Biochemist: The binder covers a helix, a strand and nearby loops on the target, a MIP18 family-like domain-containing protein from Thermoproteaceae.

The target sequence is: MEEEKIAFETNLPPEKAKKIVEVLREVYDPEIPINVYDLGLIRKVVLENGTLKVVMTLTAVGCPVAGNVAQEVGYAIQSAVPEAQDVEVEVDFERPWDPTQMTPRGREMFKAIYGYDIVEQYLAAQQS

The starting design, a 93-residue minibinder, is: SVYRVPQPQLEAMRRIDEEIKGMPAEFRRLVRSTYFKYVELYQQGRVSLDEVRREVEEAVREWFRRYPEYNEDGSLEDILRTIREAIEELKRQ

Modelled complex:
Amino acid sequence: MEEEKIAFETNLPPEKAKKIVEVLREVYDPEIPINVYDLGLIRKVVLENGTLKVVMTLTAVGCPVAGNVAQEVGYAIQSAVPEAQDVEVEVDFERPWDPTQMTPRGREMFKAIYGYDIVEQYLAAQQS
Amino acid sequence: SVYRVPQPQLEAMRRIDEEIKGMPAEFRRLVRSTYFKYVELYQQGRVSLDEVRREVEEAVREWFRRYPEYNEDGSLEDILRTIREAIEELKRQ
């Protein structure tokens, strides 16, 4: 069994990061029915001075439910890190999401749901 | 944008999550997403905590109307009571 590389930057121990992956897989994007971790939406999870600092994005810029999703992500991550006193979630659209940011598992989930490989299509379009 | 939910509001959701942890993932997601939607509106001063409670309760009741088999052991009443108690605790903070 091969261990998957954690898809977000973190200063937390590996066993804690794996728990965070587990809870994030229960939180879904509002547009694409794939969890936020496998879509590659979570970019950073660090604990600083008792506060969890989370940086994430969403698949659609200007999503009207961004606040709802961000709070749900923060809730999930703090449940895996109960020693944290607080949680802050930044939604960053300056680096927009694209399909290459998905984990291999997310790419397979997308193909299973929609019947095509969006990563392959995206990369082909970039070569034009 | 940076989003924070005060710790008492996260603790209220944690109490509700403990009550519903044996329910289907779809139901648990419905409850959490509804709660955080209305909690954000409450933080903005647009709804009261009573409105948060009523909206979460209504989402729960609607799910059980669709899937009444999950209430064969009285789970609906237990879940609604937990939601009420969790939100009442928030009012005291």
């Amino acid at each position: 069994m091969e261990e998957e590389k954690i898809a977000f930057e973190t200063n937390l121990p590996p066993e804690k990061a794996k728990k965070i992956v587990e809870v994030l897989r229960e939180v879904y994007d509002p547009e694409i029915p794939i969890n936020v971790y496998d879509l590659g939406l979570i970019r950073k999870v660090v604990l600083e001075n008792g506060t969890l600092k989370v940086v994430m994005t969403l698949t659609a810029v200007g999503c009207p439910v961004a606040g709802n999703v961000a709070q749900e992500v923060g809730y999930a991550i703090q449940s895996a890190v109960p020693e944290a006193q607080d949680v802050e979630v930044e939604v960053d659209f300056e680096r927009p999401w694209d399909p290459t940011q998905m984990t291999p598992r997310g790419r397979e989930m997308f193909k299973a749901i929609y019947g095509y490989d969006i990563v392959e299509q995206y990369l082909a379009a970039q070569q034009s | 944008s940076v989003y924070r939910v005060p710790q008492p509001q996260l603790e209220a959701m944690r109490r509700i999550d403990e009550e519903i942890k044996g329910m289907p993932a779809e139901f648990r997601r419905l409850v959490r997403s509804t709660y955080f939607k209305y909690v954000e509106l409450y933080q903005q001063g647009r709804v009261s905590l009573d409105e948060v409670r009523r909206e979460v309760e209504e989402a729960v009741r609607e799910w059980f109307r669709r899937y009444p088999e999950y209430n064969e052991d009285g789970s609906l009443e237990d879940i609604l009571r937990t939601i009420r108690e969790a939100i009442e605790e928030l009012k005291r903070q």

How do they fit together?

Structural biologist: The binder's opening strand pairs with the target's strand at Val89 and Val91, and its first two helices flank the target's Tyr75. All structures and binding outcomes here come from computation, not experiment. Each design is compared with the template, the best so far.

Biochemist: What would you expect from Q7Y?

Structural biologist: Much weaker predicted binding. Gln7, in the binder's first helix, hydrogen-bonds to the target's Gln78 and rests against its Gln85. Tyrosine only grazes Gln78, so its rigid ring seems a poor substitute for a flexible amide.

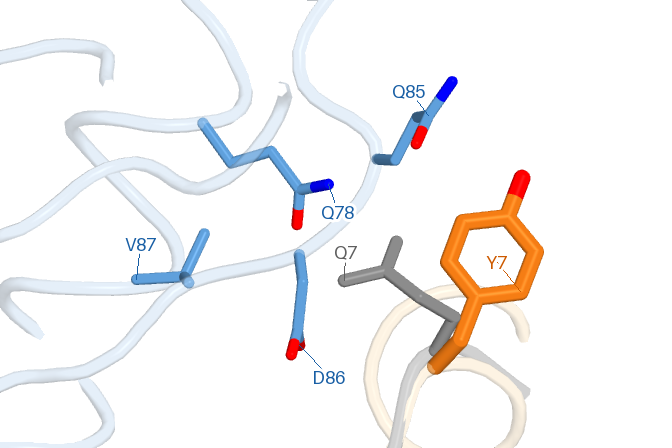
Q7Y, with the old side chain gray, the new one orange, and the target's Gln78, Gln85, Asp86 and Val87 blue. Only one of the repeated predictions is pictured each time, with dashes for its possible hydrogen bonds; some don't hold up in repeat predictions, and the text doesn't count them.

Biochemist: True or false: M13Y would outperform the template.

Structural biologist: False, it is predicted to underperform. Both side chains pack against the target's Tyr75 from the first helix. However, the binder's Val5 leaves the target's Gln71, and its Arg32 shifts from the target's Tyr75 toward Glu26 and Glu72. The bulkier ring may disturb the surrounding fit.

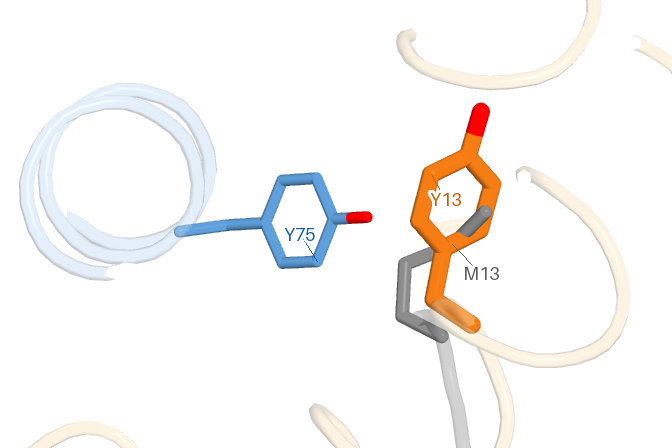
M13Y beside the target's Tyr75.

Biochemist: Characterise the outcome of Y3F+Q7Y+R14Y.

Structural biologist: Severely impaired predicted binding, with no reliable placement of the binder. In the template, the binder's strand residue Tyr3 packs against the target's Gly67, Ala70 and Val91, while its Arg14, in the first helix, meets the target's Tyr75. Q7Y is costly alone, so the other mutations cannot be judged.

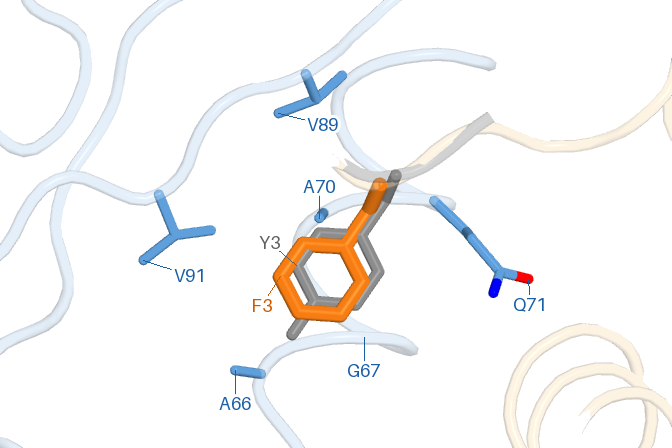
Y3F among the target's Ala66, Gly67, Ala70, Gln71, Val89 and Val91.

Biochemist: What should we expect from R32Y?

Structural biologist: Far weaker binding in the prediction, which finds no convincing arrangement. Arg32, in the binder's second helix, forms a salt bridge with the target's Glu72 and lies against its Tyr75. Tyrosine removes the positive charge, which probably matters beside this acidic surface.

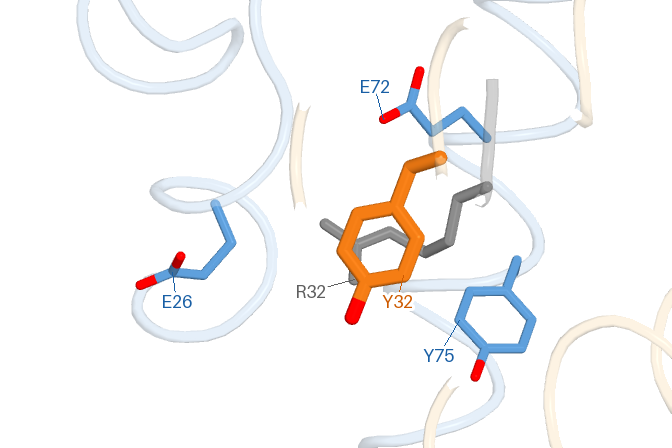
R32Y near the target's Glu26, Glu72 and Tyr75.

Biochemist: True or false: R29E would beat the template.

Structural biologist: False, predicted binding is weaker. Arg29, also in the binder's second helix, packs against the target's Tyr28. Glutamate loses that contact and brings a negative charge near the target's Glu72, making repulsion a plausible cause.

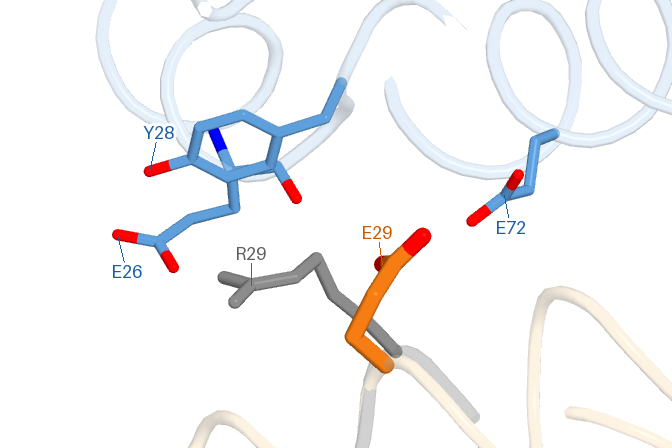
R29E with the target's Glu26, Tyr28 and Glu72.

Biochemist: How would you characterise R4W+R32Y+F36L?

Structural biologist: Predicted binding is badly impaired, and the docking is uncertain. The binder's loop residue Arg4 normally forms salt bridges with the target's Asp86 and Glu88, which tryptophan cannot do. Its Phe36, in the second helix, covers the target's Gln71, Glu72 and Tyr75. Still, R32Y alone could account for the loss.

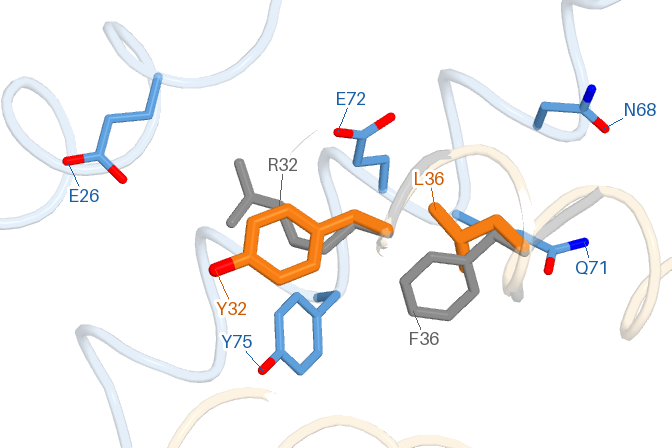
F36L and R32Y, overlaid on the template's pose, near the target's Glu26, Asn68, Gln71, Glu72 and Tyr75.

Biochemist: What would you expect from R4V+L10Q+F36I?

Structural biologist: Much weaker predicted binding, without a dependable model of the complex. The binder loses Arg4's charge and Phe36's ring, while Leu10, which meets the target's Tyr75 from the first helix, turns polar. Any of these could contribute.

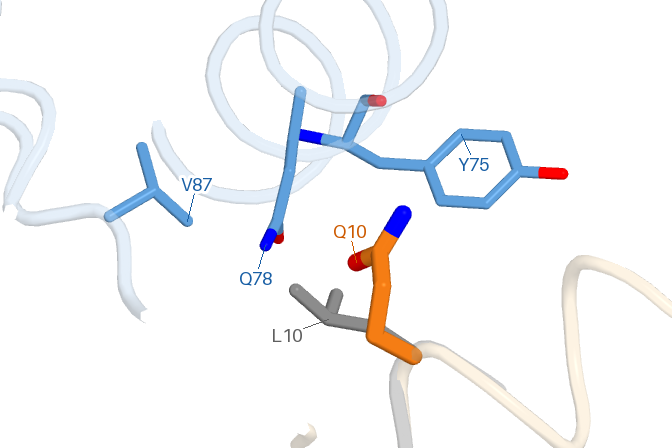
L10Q, overlaid on the template's pose, with the target's Tyr75, Gln78 and Val87.

Biochemist: True or false: L10Q+R14H+S33G would outperform the template.

Structural biologist: False, it is predicted to fall short. The binder's Gln10 packs against the target's Tyr75 and Gln78, and its His14 trades packing on Tyr75 for a hydrogen bond involving backbone. Position 33 in the second helix skims the target either way, but the binder's Arg32 leaves that tyrosine. Poorer packing, or a helix loosened by glycine, might explain the decline.

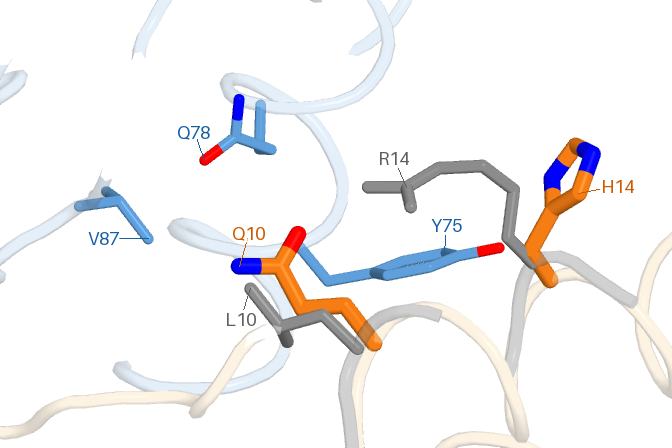
L10Q and R14H beside the target's Tyr75, Gln78 and Val87.

Biochemist: Characterise the outcome of E40F.

Structural biologist: Improved predicted binding, so this becomes the template. Glu40, in the binder's second helix, touches the target's Gly67 and hydrogen-bonds to its Asn68 backbone. Phenylalanine gives up that bond and packs against both residues. Glycine leaves the helix surface open, which probably suits a flat ring, and shedding a negative charge may help too. Elsewhere, the binder's Arg14 gains a backbone-mediated hydrogen bond with the target's Tyr75, while its Arg28 loses a salt bridge to the target's Glu26.

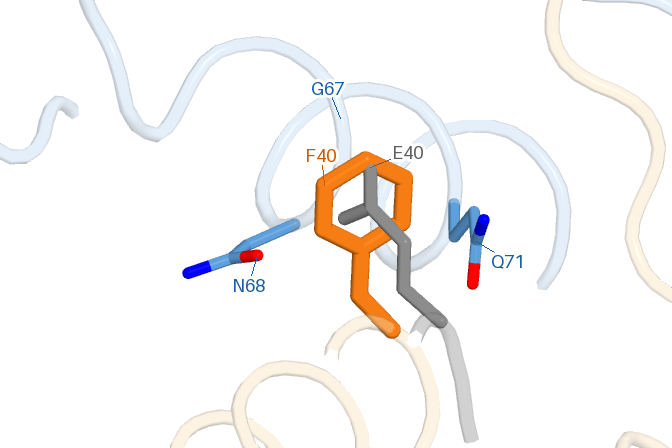
E40F beside the target's Gly67, Asn68 and Gln71.

Biochemist: What would you expect from Y3S+Q7H+F36V on that template?

Structural biologist: Far weaker predicted binding, with no trustworthy pose. Serine and valine are much smaller than the binder's Tyr3 and Phe36, and histidine may not reproduce its Gln7 hydrogen bond to the target's Gln78. Lost packing is plausible, but the effects cannot be separated.

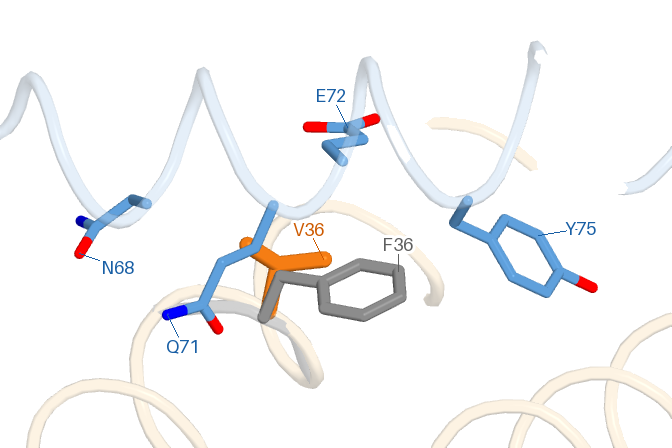
F36V, overlaid on the template's pose, with the target's Asn68, Gln71, Glu72 and Tyr75.

Biochemist: True or false: R32K would beat the template.

Structural biologist: False, it is predicted to bind less well. Lysine keeps the charge and the packing against the target's Tyr75. Yet the binder's Arg14 loses its hydrogen bond there, and its Phe40 shifts from the target's Asn68 to Gln71. Since tyrosine also does worse, position 32 seems to favor arginine's combination of charge, reach and a flat tip.

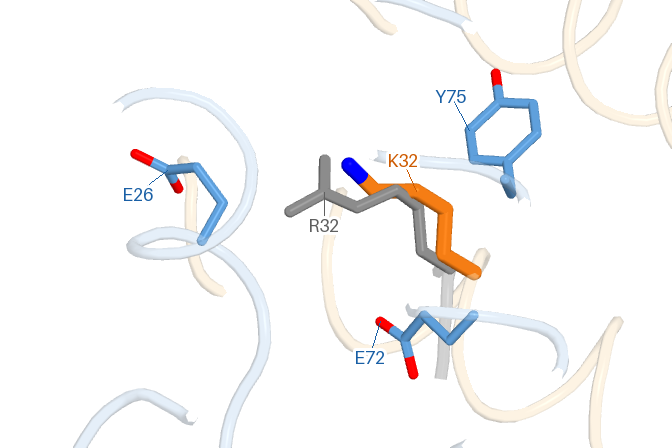
R32K near the target's Glu26, Glu72 and Tyr75.

Biochemist: How would you characterise V2K?

Structural biologist: Roughly unchanged predicted binding, so the template stays. On the binder's strand, lysine packs against the target's Glu90 as valine does, without forming a salt bridge. The binder's Arg4 stops packing against the target's Glu88, and its Arg14 loses the hydrogen bond with the target's Tyr75, at little apparent cost.

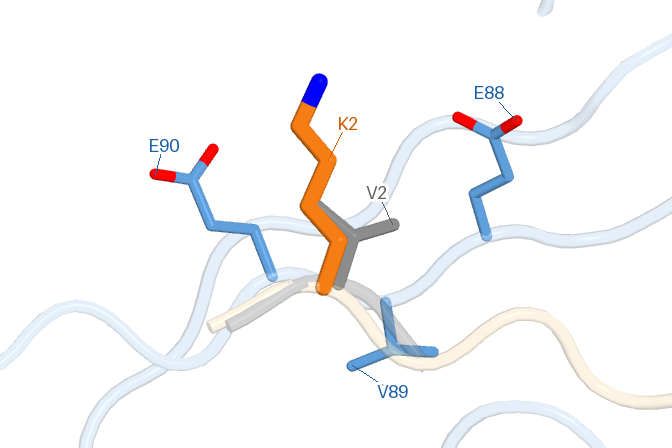
V2K alongside the target's Glu88, Val89 and Glu90.

Biochemist: What should we expect from Q7E+M13G+F40H?

Structural biologist: Much weaker binding in the prediction, which cannot place the binder reliably. Glutamate adds negative charge near the target's acidic strand, glycine removes a side chain from beside the target's Tyr75, and histidine makes the ring facing its Gly67 smaller and more polar. No single culprit can be named.

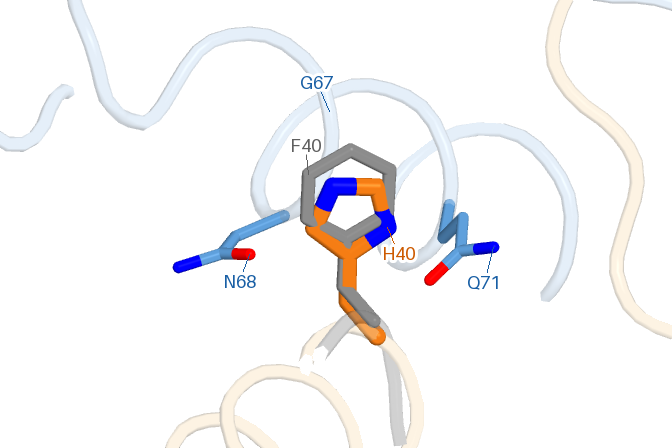
F40H near the target's Gly67, Asn68 and Gln71.

Biochemist: True or false: S1M+K37Y+F40L would outperform the template.

Structural biologist: False, it is predicted to underperform. The binder's Met1 retains backbone pairing with the target's Val91, and its second-helix Tyr37 touches the target's Asn68 as lysine does. Its Leu40 keeps contact with the target's Gly67 but loses Asn68. That loss may matter, though it is not isolated. New hydrogen bonds, from the binder's Val5 and Ser33 to the target's Val87 and Glu72 respectively, do not compensate.

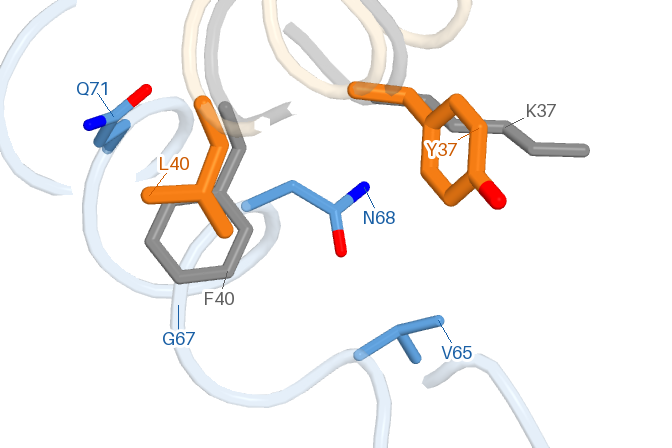
F40L and K37Y with the target's Val65, Gly67, Asn68 and Gln71.

Biochemist: Characterise the outcome of R14L+S33K+F36R.

Structural biologist: Severely impaired predicted binding, with the arrangement unresolved. Leucine replaces the binder's Arg14 beside the target's Tyr75, while long, charged side chains replace its small Ser33 and aromatic Phe36. Crowding or lost packing could outweigh any attraction to the target's Glu72.

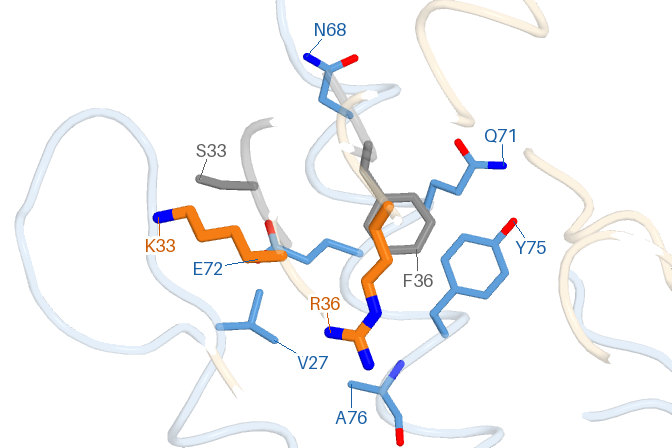
F36R and S33K near the target's Val27, Asn68, Gln71, Glu72, Tyr75 and Ala76.

Biochemist: What would you expect from V2K+L10M+T82A?

Structural biologist: Stronger predicted binding, and this becomes the template. The binder's Lys2 now forms a salt bridge with the target's Glu88 while still touching Glu90. Its Met10 preserves leucine's packing against the target's Tyr75, and its Phe40 gains contact with the target's Gln71. Position 82, in the fourth helix, has no consistent target contact before or after. V2K alone is neutral, so the gain apparently needs at least one of the other mutations.

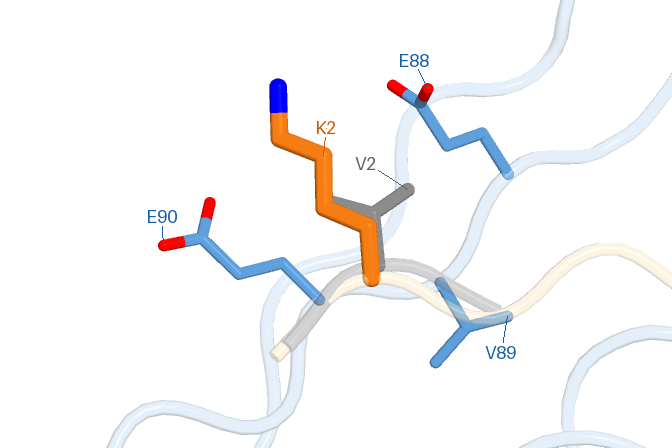
V2K beside the target's Glu88, Val89 and Glu90.

Biochemist: True or false: N71A would beat that template.

Structural biologist: False, the two are predicted to roughly tie, so the template stays. The binder's Asn71 lies in a loop, and neither it nor alanine engages the target consistently. The binder's Phe40 loses contact with the target's Gln71, with little apparent effect.

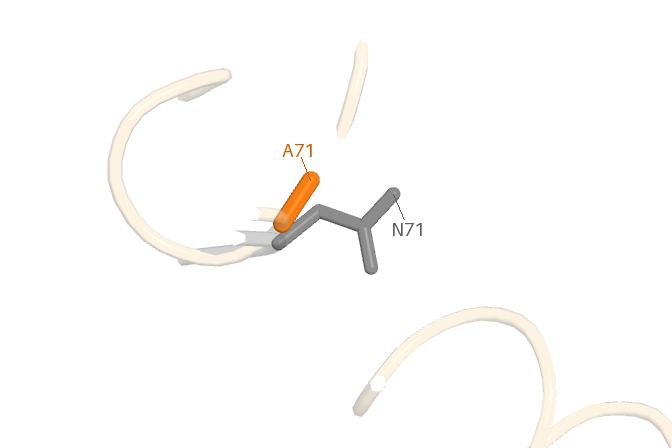
N71A, with no target residue close enough to be drawn.

Biochemist: Which design is best overall?

Structural biologist: The one carrying V2K+L10M+E40F+T82A. It is predicted to bind far better than the starting design, with a confidently modelled interface.

Its sequence is: SKYRVPQPQMEAMRRIDEEIKGMPAEFRRLVRSTYFKYVFLYQQGRVSLDEVRREVEEAVREWFRRYPEYNEDGSLEDILRAIREAIEELKRQ

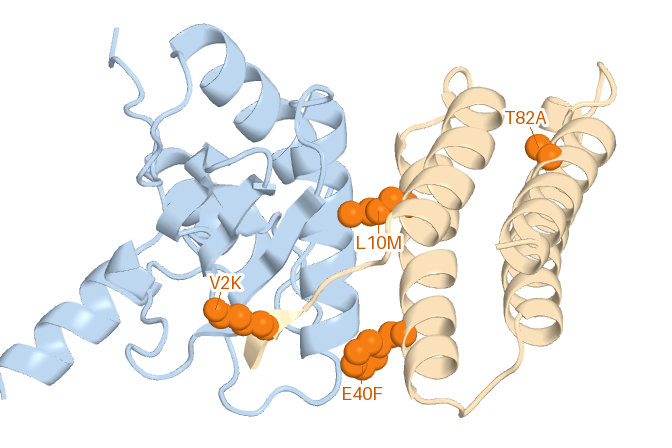
The final complex, with the target pale blue, the binder pale orange, and side chains that differ from the start as orange spheres.

Biochemist: So what does this target want from a binder?

Structural biologist: The predictions favor a paired strand and close packing along the target's helix. On the strand, the binder's Ser1 and Tyr3 pair through their backbones with the target's Val91 and Val89, while its Lys2 and Arg4 complement the target's Glu88 and Asp86. The binder's Gln7 supplies an amide for the target's Gln78.

Around the target's Tyr75, the favored design places Met10, Met13, Arg14, Asp17, Arg32 and Phe36, mixing hydrophobic packing with hydrogen bonds. Its Arg28, Arg29 and Arg32 bring positive charge to the target's Glu26. The clearest single gain is phenylalanine at binder position 40, over the target's Gly67.

The predictions disfavor tyrosine at binder positions 7, 13 and 32, lysine at 32, and glutamate at 29. They also suggest keeping aromatic rings at 3 and 36, although those positions change only alongside other mutations.